Scientist: The target is the single-stranded DNA-binding protein of Enterococcus, or possibly one domain of it. Its sequence is: LWFNQYCNLRETTYMRRADLFYQLINELDNLLVNDEFMISDMFKGFVWKKVSKADRLWLGREFLNKVKNNEVKNIKIMEKTSSNKQMYKKI

The starting design is an 89-residue minibinder: GPELQREVKQAAKDAEAKLRQLERQIAQAGTEEGKEEVITRMMVHQILVRARFKALIKRASSGAEARRIRRAMNRELRAYQRAIQRAKQ

Predicted complex (target, then binder):
């Protein structure tokens, strides 16, 4: 809503990346306590398959850093999957 | 309640302190790429500020209290938006 109005999602890399982060943060509200997830679970499949590799790597790094720094609350870092995907748990 | 009011004030204080830190980072950026990275961080933190205030709004005990917290949220979000626009110039 307000984010999209002010940021103009068509202009730059940082607007696109911030929008991905916004979508991820908003989707966390739909998790129940003890739900486990990886970032890709938080997007519709058709949205996620269009996200570039560079943006996926950025989003992964950014979210992990914010969880580690306690700037995203109520998320526990879990062991990676066998395919090396970072897992998280809603707490 | 008094506990919620204290948490709202703390959320605003934290948001403002982070924004001052981000504006210092903008002032110290030496390249256009570095500046864009700081703008991204401003936008990320604006998102986190919104999320924190939304959680506080859910705890409001009245419509009036919810509206007061929403006004506090909007003040902080506008401050971030202005900083982002200044950084783009």
């Amino acid at each position: 809503l307000w984010f999209n109005q002010y940021c103009n999602l068509r202009e730059t890399t940082y607007m696109r990346r911030a929008d991905l982060f916004y979508q991820l943060i908003n989707e966390l509200d739909n998790l129940l306590v003890n739900d486990e997830f990886m970032i890709s679970d938080m997007f519709k499949g058709f949205v996620w398959k269009k996200v570039s590799k560079a943006d996926r790597l950025w989003l992964g790094r950014e979210f992990l850093n914010k969880v580690k720094n306690n700037e995203v609350k109520n998320i526990k870092i879990m062991e990676k999957t066998s395919s090396n995907k970072q897992m998280y748990k809603k707490i | 309640g008094p506990e919620l009011q204290r948490e709202v004030k703390q959320a605003a204080k934290d948001a403002e302190a982070k924004l001052r830190q981000l504006e210092r980072q903008i002032a110290q950026a030496g390249t256009e790429e570095g500046k864009e990275e700081v703008i991204t961080r401003m936008m990320v933190h604006q998102i986190l500020v919104r999320a924190r205030f939304k959680a506080l709004i859910k705890r409001a005990s009245s419509g009036a209290e919810a509206r007061r917290i929403r006004r506090a949220m909007n003040r902080e979000l506008r401050a971030y938006q202005r900083a982002i626009q200044r950084a783009k110039q």

Where does it sit on the target?

Colleague: On a mostly helical surface, where target Tyr14, Ala18, Phe21, Tyr22, Ile25 and Trp58 form a hydrophobic patch bordered by Glu62, Lys66 and Glu71. The binder's second helix covers the patch with Ile39, Thr40, Met43, Val44, Ile47 and Leu48. None of these binders has been made or tested, so structures and outcomes alike are predictions.

Scientist: True or false: the Q81K mutant binds less tightly than the starting design.

Colleague: False; predicted binding is roughly equal. Gln81, on the binder's third helix, has no stable partner, and lysine only grazes target Tyr6. The starting design remains the current lead.

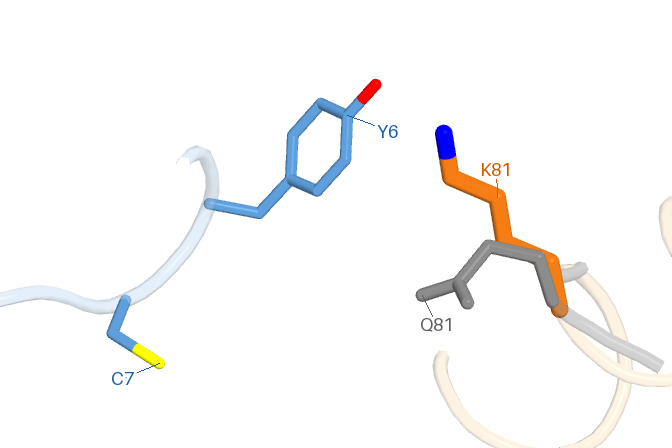
Q81K beside target Tyr6 and Cys7, with the old side chain gray, the new one orange and target residues blue. In every panel, a dashed line is a polar contact in that particular model; a bond that most other predictions lack is treated as absent in the text.

Scientist: If V44Y+I47F were adopted, would it be worth keeping?

Colleague: No, predicted binding declines sharply. In the current lead, Val44 rests against target Phe21, Trp58 and Glu62, and binder Ile47 against target Ala18, Phe21, Tyr22 and Ile25. With both made aromatic, the binder cannot be placed reliably. Crowding is plausible, but this pair doesn't tell us which mutation is responsible.

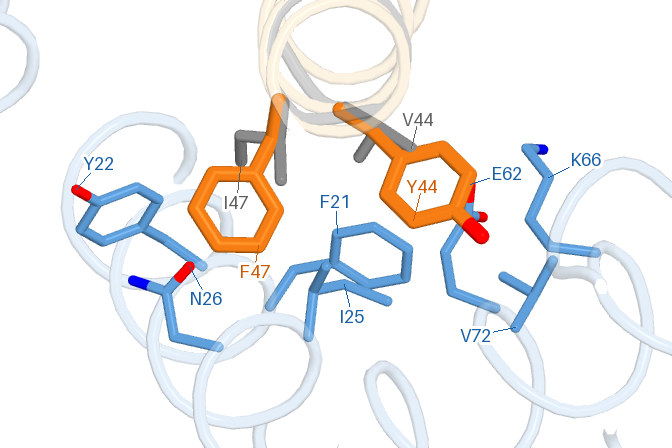
V44Y+I47F overlaid on the earlier pose, with target Phe21, Tyr22, Ile25, Glu62 and Lys66.

Scientist: Is V44Y alone a gain-of-affinity mutation?

Colleague: No, it greatly reduces predicted affinity. Again no dependable pose emerges, so this mutation is enough to do the damage. The space that valine fills beside target Phe21 and Trp58 is probably too small for a tyrosine ring.

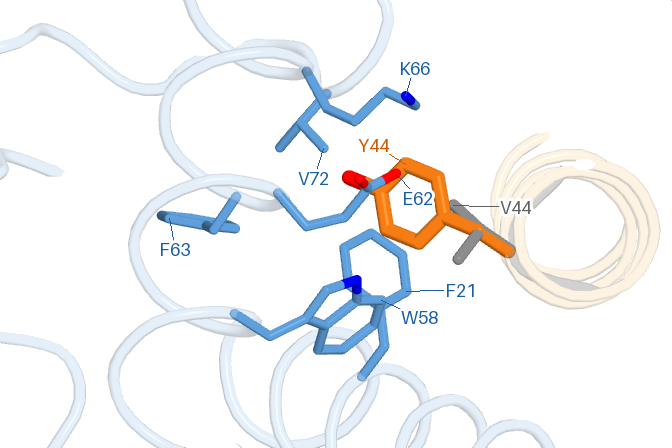
V44Y overlaid on the earlier pose, with target Phe21, Trp58, Glu62 and Lys66.

Scientist: Tell me plainly whether K9E helps or harms binding.

Colleague: It helps, according to the prediction. Position 9 is on the binder's first helix, and neither lysine nor glutamate holds a contact with the target, so the contacts don't explain the gain. K9E is carried into the current lead.

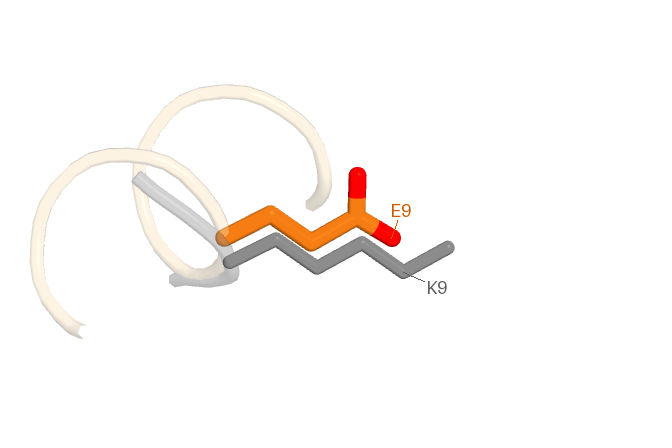
K9E, with no target residue near enough to show.

Scientist: Does the R50E mutant enhance binding?

Colleague: No, modelled binding is much weaker. Arg50, on the binder's second helix, brushes target Tyr22. The mutant adopts another pose, with its Glu50 near the like charge of target Glu62. A short, negative side chain may be a poor neighbour for the aromatic edge of the original site.

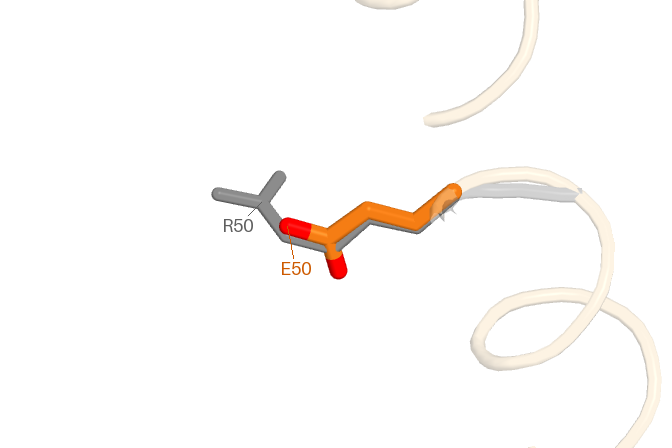
R50E, with the old binder overlaid on the new pose and no target residue close enough to draw.

Scientist: True or false: V44L+I47V binds less tightly than the current lead.

Colleague: True, it is predicted to bind less tightly. Binder Leu44 keeps valine's partners and adds target Ala18 and Lys66, while binder Val47 still meets target Phe21, Tyr22 and Ile25. However, binder Thr40 loses target Trp58. Redistributing the bulk may seat the helix less snugly, though I can't separate the two mutations.

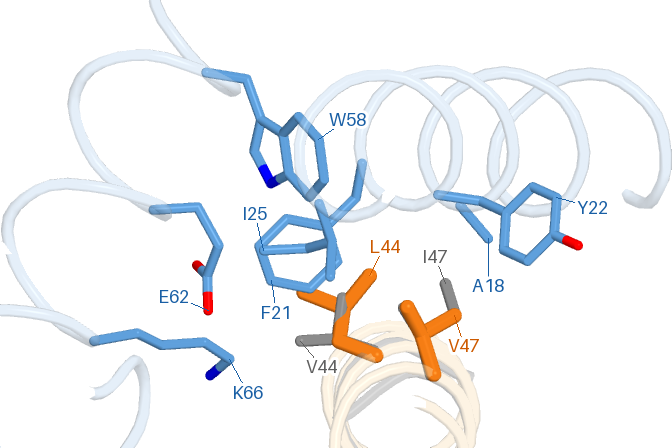
V44L+I47V among target Ala18, Phe21, Tyr22, Ile25, Trp58, Glu62 and Lys66.

Scientist: Would H45K be worth keeping for binding purposes?

Colleague: No, computed binding falls steeply. Binder His45 lies against target Lys66 and Glu71, whereas lysine finds no lasting partner. The pose shifts, and binder Met43 and Gln46 both lose target Trp2. Repulsion from target Lys66 could contribute, as could losing the flat histidine ring.

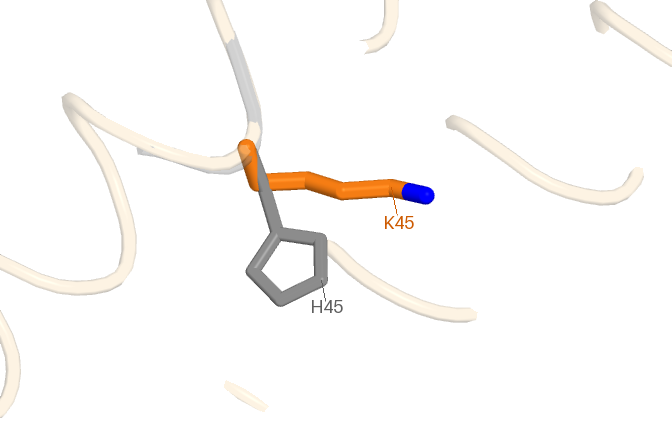
H45K, with the old binder overlaid on the new pose and no target residue within drawing range.

Scientist: Is K18Y a gain-of-affinity mutation?

Colleague: No, predicted affinity drops a long way. Lys18, on the binder's first helix, forms a salt bridge with target Glu71. Tyrosine cannot supply that charge, and the mutant has no clear placement, which suggests the bridge helps anchor the binder.

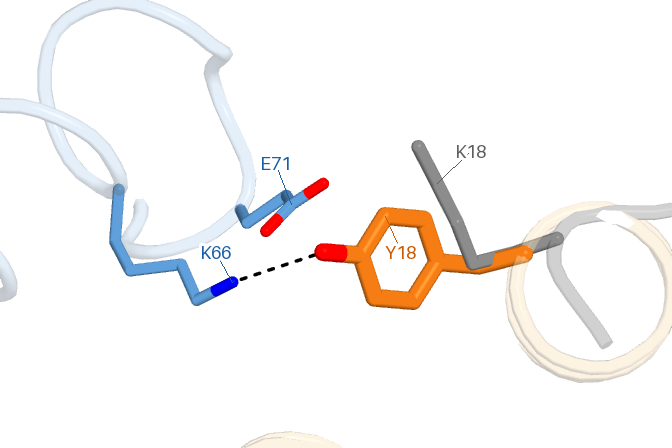
K18Y with target Lys66 and Glu71.

Scientist: Plainly, does E36N help or harm?

Colleague: Neither, really, in the prediction. Glu36, on the binder's second helix, leans on target Tyr14. Asparagine does too and also reaches target Arg10, while binder Met43 and Gln46 lose target Trp2. The negative charge seems dispensable, but the current lead stays as it is.

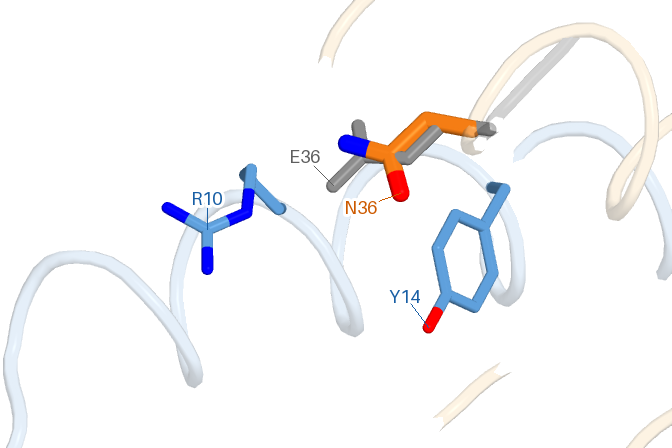
E36N with target Arg10 and Tyr14.

Scientist: Does the L48R mutant enhance binding?

Colleague: No, it is expected to reduce binding severely. Binder Leu48 nestles against target Phe21, Ile25, Lys66 and Glu71. In a different pose, arginine hydrogen-bonds to the backbone of target Asn70 and Glu71 and sits near the like charge of Lys73. Those polar contacts apparently cannot replace leucine's hydrophobic fit.

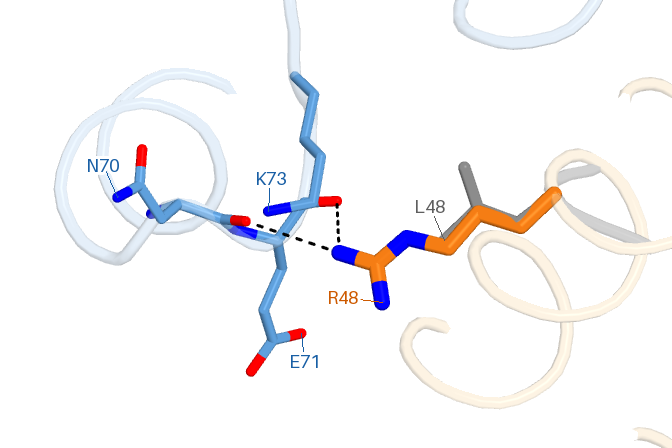
L48R with target Asn70, Glu71 and Lys73, the old binder overlaid on the new pose.

Scientist: True or false: K58F binds less tightly than the current lead.

Colleague: True, and by a wide predicted margin. Lys58, on the binder's second helix, only skims target Asp29, yet phenylalanine there leaves the pose unresolved. A positive charge near that aspartate may matter, but so light a contact hardly explains so large a loss.

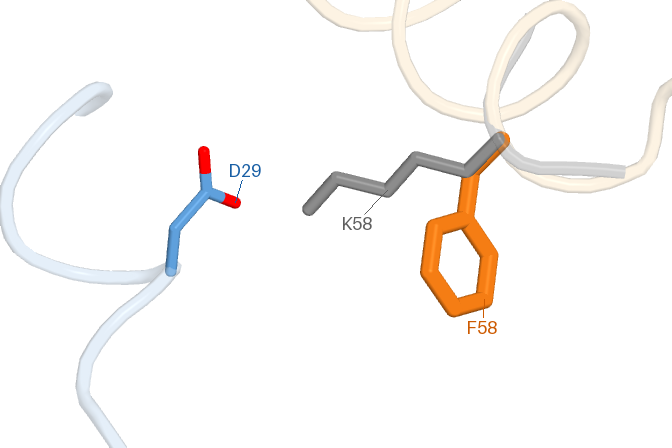
K58F overlaid on the earlier pose, with target Asp29.

Scientist: If K88F were adopted, would it be worth keeping?

Colleague: Not especially; modelled binding barely changes. Lys88, on the binder's third helix, touches target Tyr14, and phenylalanine adds Leu9. Binder Thr40 also gains target Tyr14, and binder Gln46 and Ile84 gain target Tyr6. The added contacts bring no clear benefit, so the mutation is left behind.

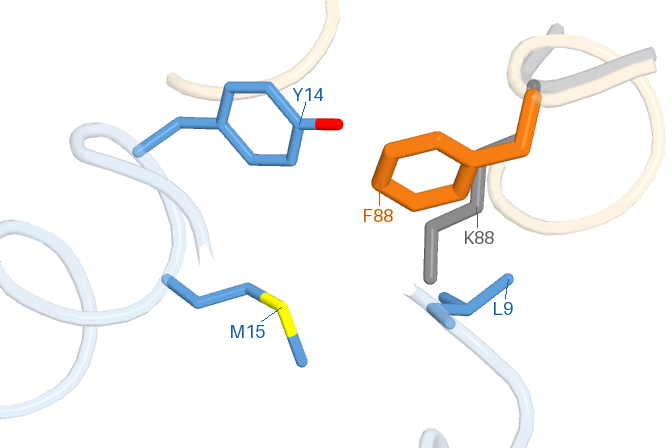
K88F with target Leu9, Tyr14 and Met15.

Scientist: Does T40Q+L48Y bring a gain of affinity?

Colleague: No, computed affinity is far lower. Binder Thr40 normally sits against target Trp58, and binder Leu48 against the surface around target Phe21 and Ile25. With both enlarged, there is no trustworthy pose. Either or both may be too bulky.

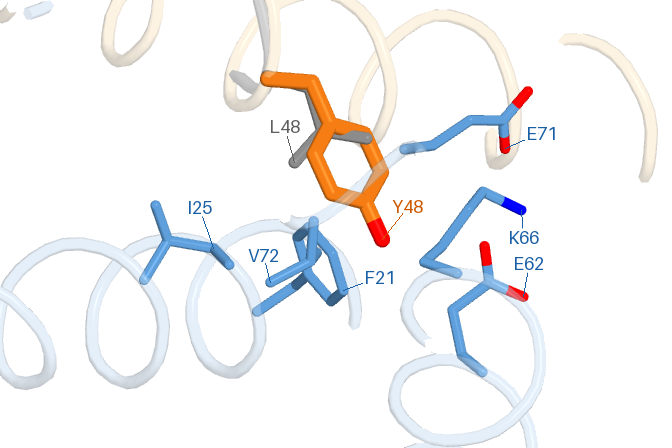
L48Y overlaid on the earlier pose, with target Phe21, Ile25, Lys66 and Glu71.

Scientist: Tell me whether E36R+A51Q helps or harms.

Colleague: It harms predicted binding badly. One mutation reverses the charge beside target Tyr14, and the other enlarges binder Ala51, which just reaches target Ile25 from the second helix. The mutant settles into no convincing pose, and I can't assign the loss to either mutation alone.

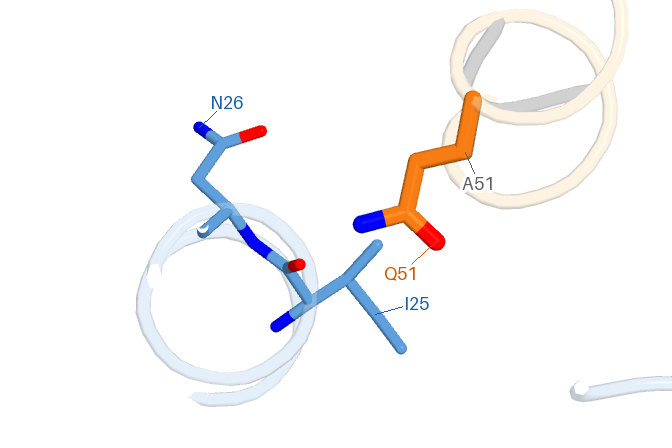
A51Q overlaid on the earlier pose, with target Ile25 and Asn26.

Scientist: Does the T40V mutant enhance binding?

Colleague: No, predicted binding is essentially unaltered. Valine resembles threonine in shape, keeps target Trp58 and adds Tyr14, while binder Met43 and Gln46 lose target Trp2. The hydroxyl seems unnecessary, but the current lead retains Thr40.

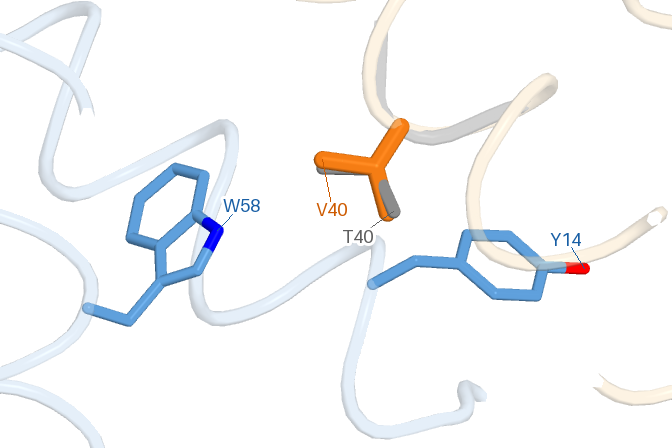
T40V with target Tyr14 and Trp58.

Scientist: True or false: Q85L binds less tightly than the current lead.

Colleague: False; they are modelled as about equal. Neither glutamine nor leucine at this spot on the binder's third helix engages the target consistently, and the mutation isn't kept.

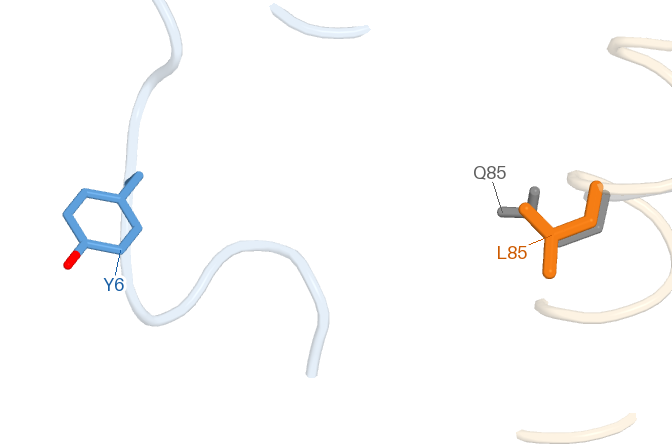
Q85L with target Tyr6.

Scientist: Would R50F+K88A be worth keeping?

Colleague: Yes, predicted binding improves, and both join K9E in the current lead. Where arginine only brushes target Tyr22, binder Phe50 packs against target Trp2 and Tyr22. Binder Ala88 meets target Leu9 in place of Tyr14. Elsewhere, binder Thr40 gains target Tyr14, binder Met43 trades target Trp2 for Tyr6, and binder Gln46 moves its hydrogen bond from target Trp2 to Gln5. A ring among aromatic neighbours is an appealing explanation, but neither mutation appears alone, so the credit belongs to the pair.

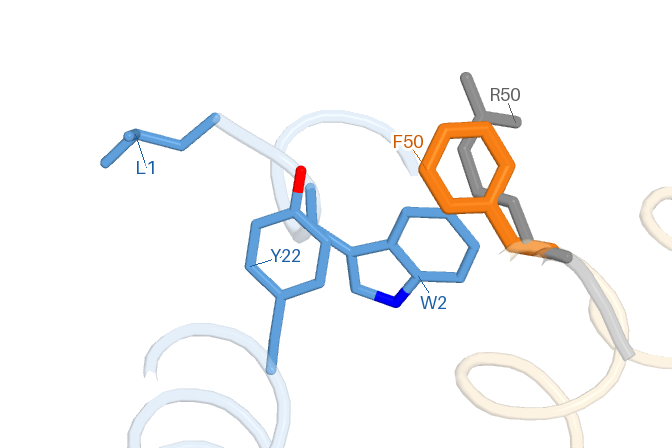
R50F with target Leu1, Trp2 and Tyr22.

Scientist: Is Q46Y a gain-of-affinity mutation?

Colleague: No, expected affinity is about the same. Binder Gln46 lies against target Trp2 and hydrogen-bonds to Gln5 and Tyr6, whereas tyrosine contacts target Leu1 and Phe3. Binder His45 gains target Glu71 and binder Ile47 gains target Phe3, but binder Met43 loses target Tyr6, and binder Ile47 and Phe50 lose target Trp2. The exchanges seem to cancel, and glutamine stays.

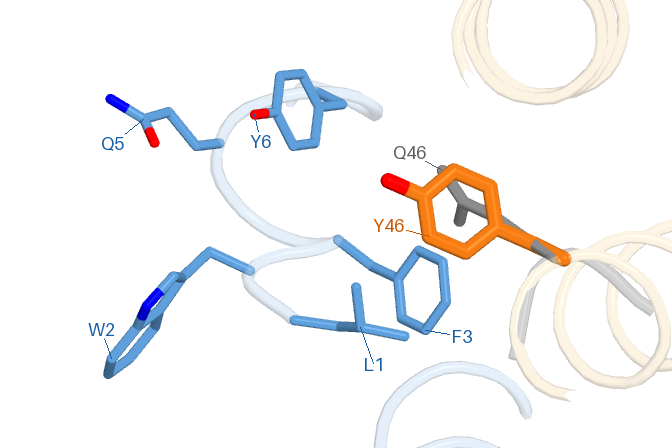
Q46Y with target Leu1, Trp2, Phe3, Gln5 and Tyr6.

Scientist: Tell me plainly whether R41E helps or harms.

Colleague: It helps predicted binding and is kept. Arg41, on the binder's second helix, has no regular partner, while glutamate forms a salt bridge with target Lys66. Binder Gln85 also gains a hydrogen bond to the backbone of target Gln5. The new glutamate is close to the like charge of target Glu62, but the gains apparently outweigh that.

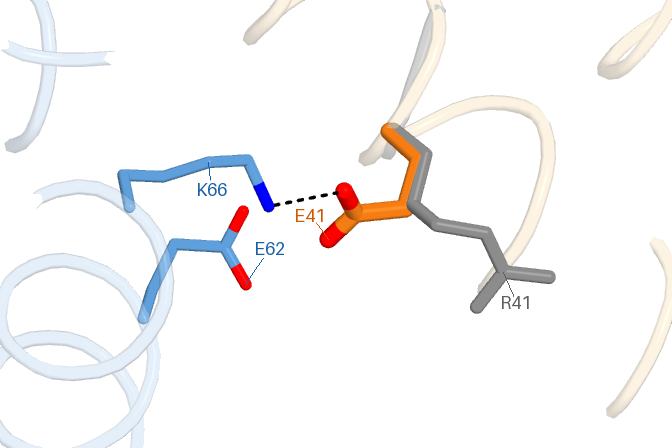
R41E with target Glu62 and Lys66.

Scientist: Which design is best overall?

Colleague: The one carrying K9E+R41E+R50F+K88A. It is predicted to bind far better than the start, with a confidently modelled interface. Its sequence is: GPELQREVEQAAKDAEAKLRQLERQIAQAGTEEGKEEVITEMMVHQILVFARFKALIKRASSGAEARRIRRAMNRELRAYQRAIQRAAQ

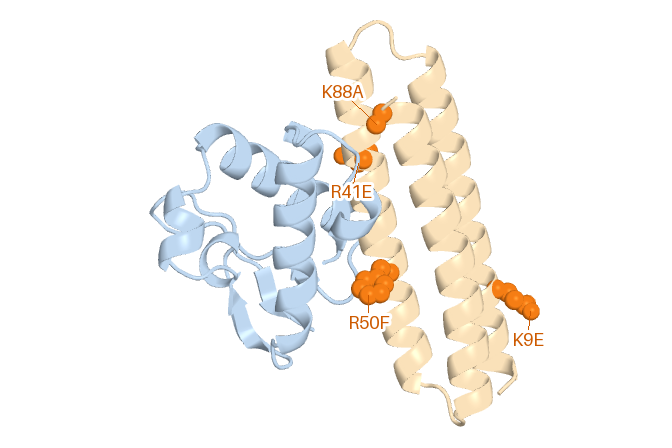
The final complex, with the target pale blue, the binder pale orange and the side chains changed by K9E+R41E+R50F+K88A as orange spheres.

Scientist: So what does this target want from a binder?

Colleague: The predictions favor a helix with closely fitting hydrophobic side chains at its centre. Binder Val44, Ile47 and Leu48 cover the surface around target Phe21, while binder Ile39 and Met43 lie against target Tyr14. A small branched residue, threonine or valine, suits binder position 40 beside target Trp58. Toward the edge, they favor binder Phe50 against target Trp2 and Tyr22, at least when paired with binder Ala88.

Around that core they favor matched charges, with binder Lys18 facing target Glu71 and binder Glu41 facing target Lys66. They also favor keeping binder His45 and Lys58 and having glutamate at position 9, although that last preference has no contact to explain it. Binder positions 46, 81 and 85 tolerate the replacements tried, as does position 36 with asparagine.

What they disfavor is a large ring at binder position 44, arginine at 48, glutamate at 50, lysine at 45, and an aromatic in place of Lys18 or Lys58. The pairs V44L+I47V, T40Q+L48Y and E36R+A51Q also weaken predicted binding. The predicted gains all come from leaving the hydrophobic core intact and changing residues outside it.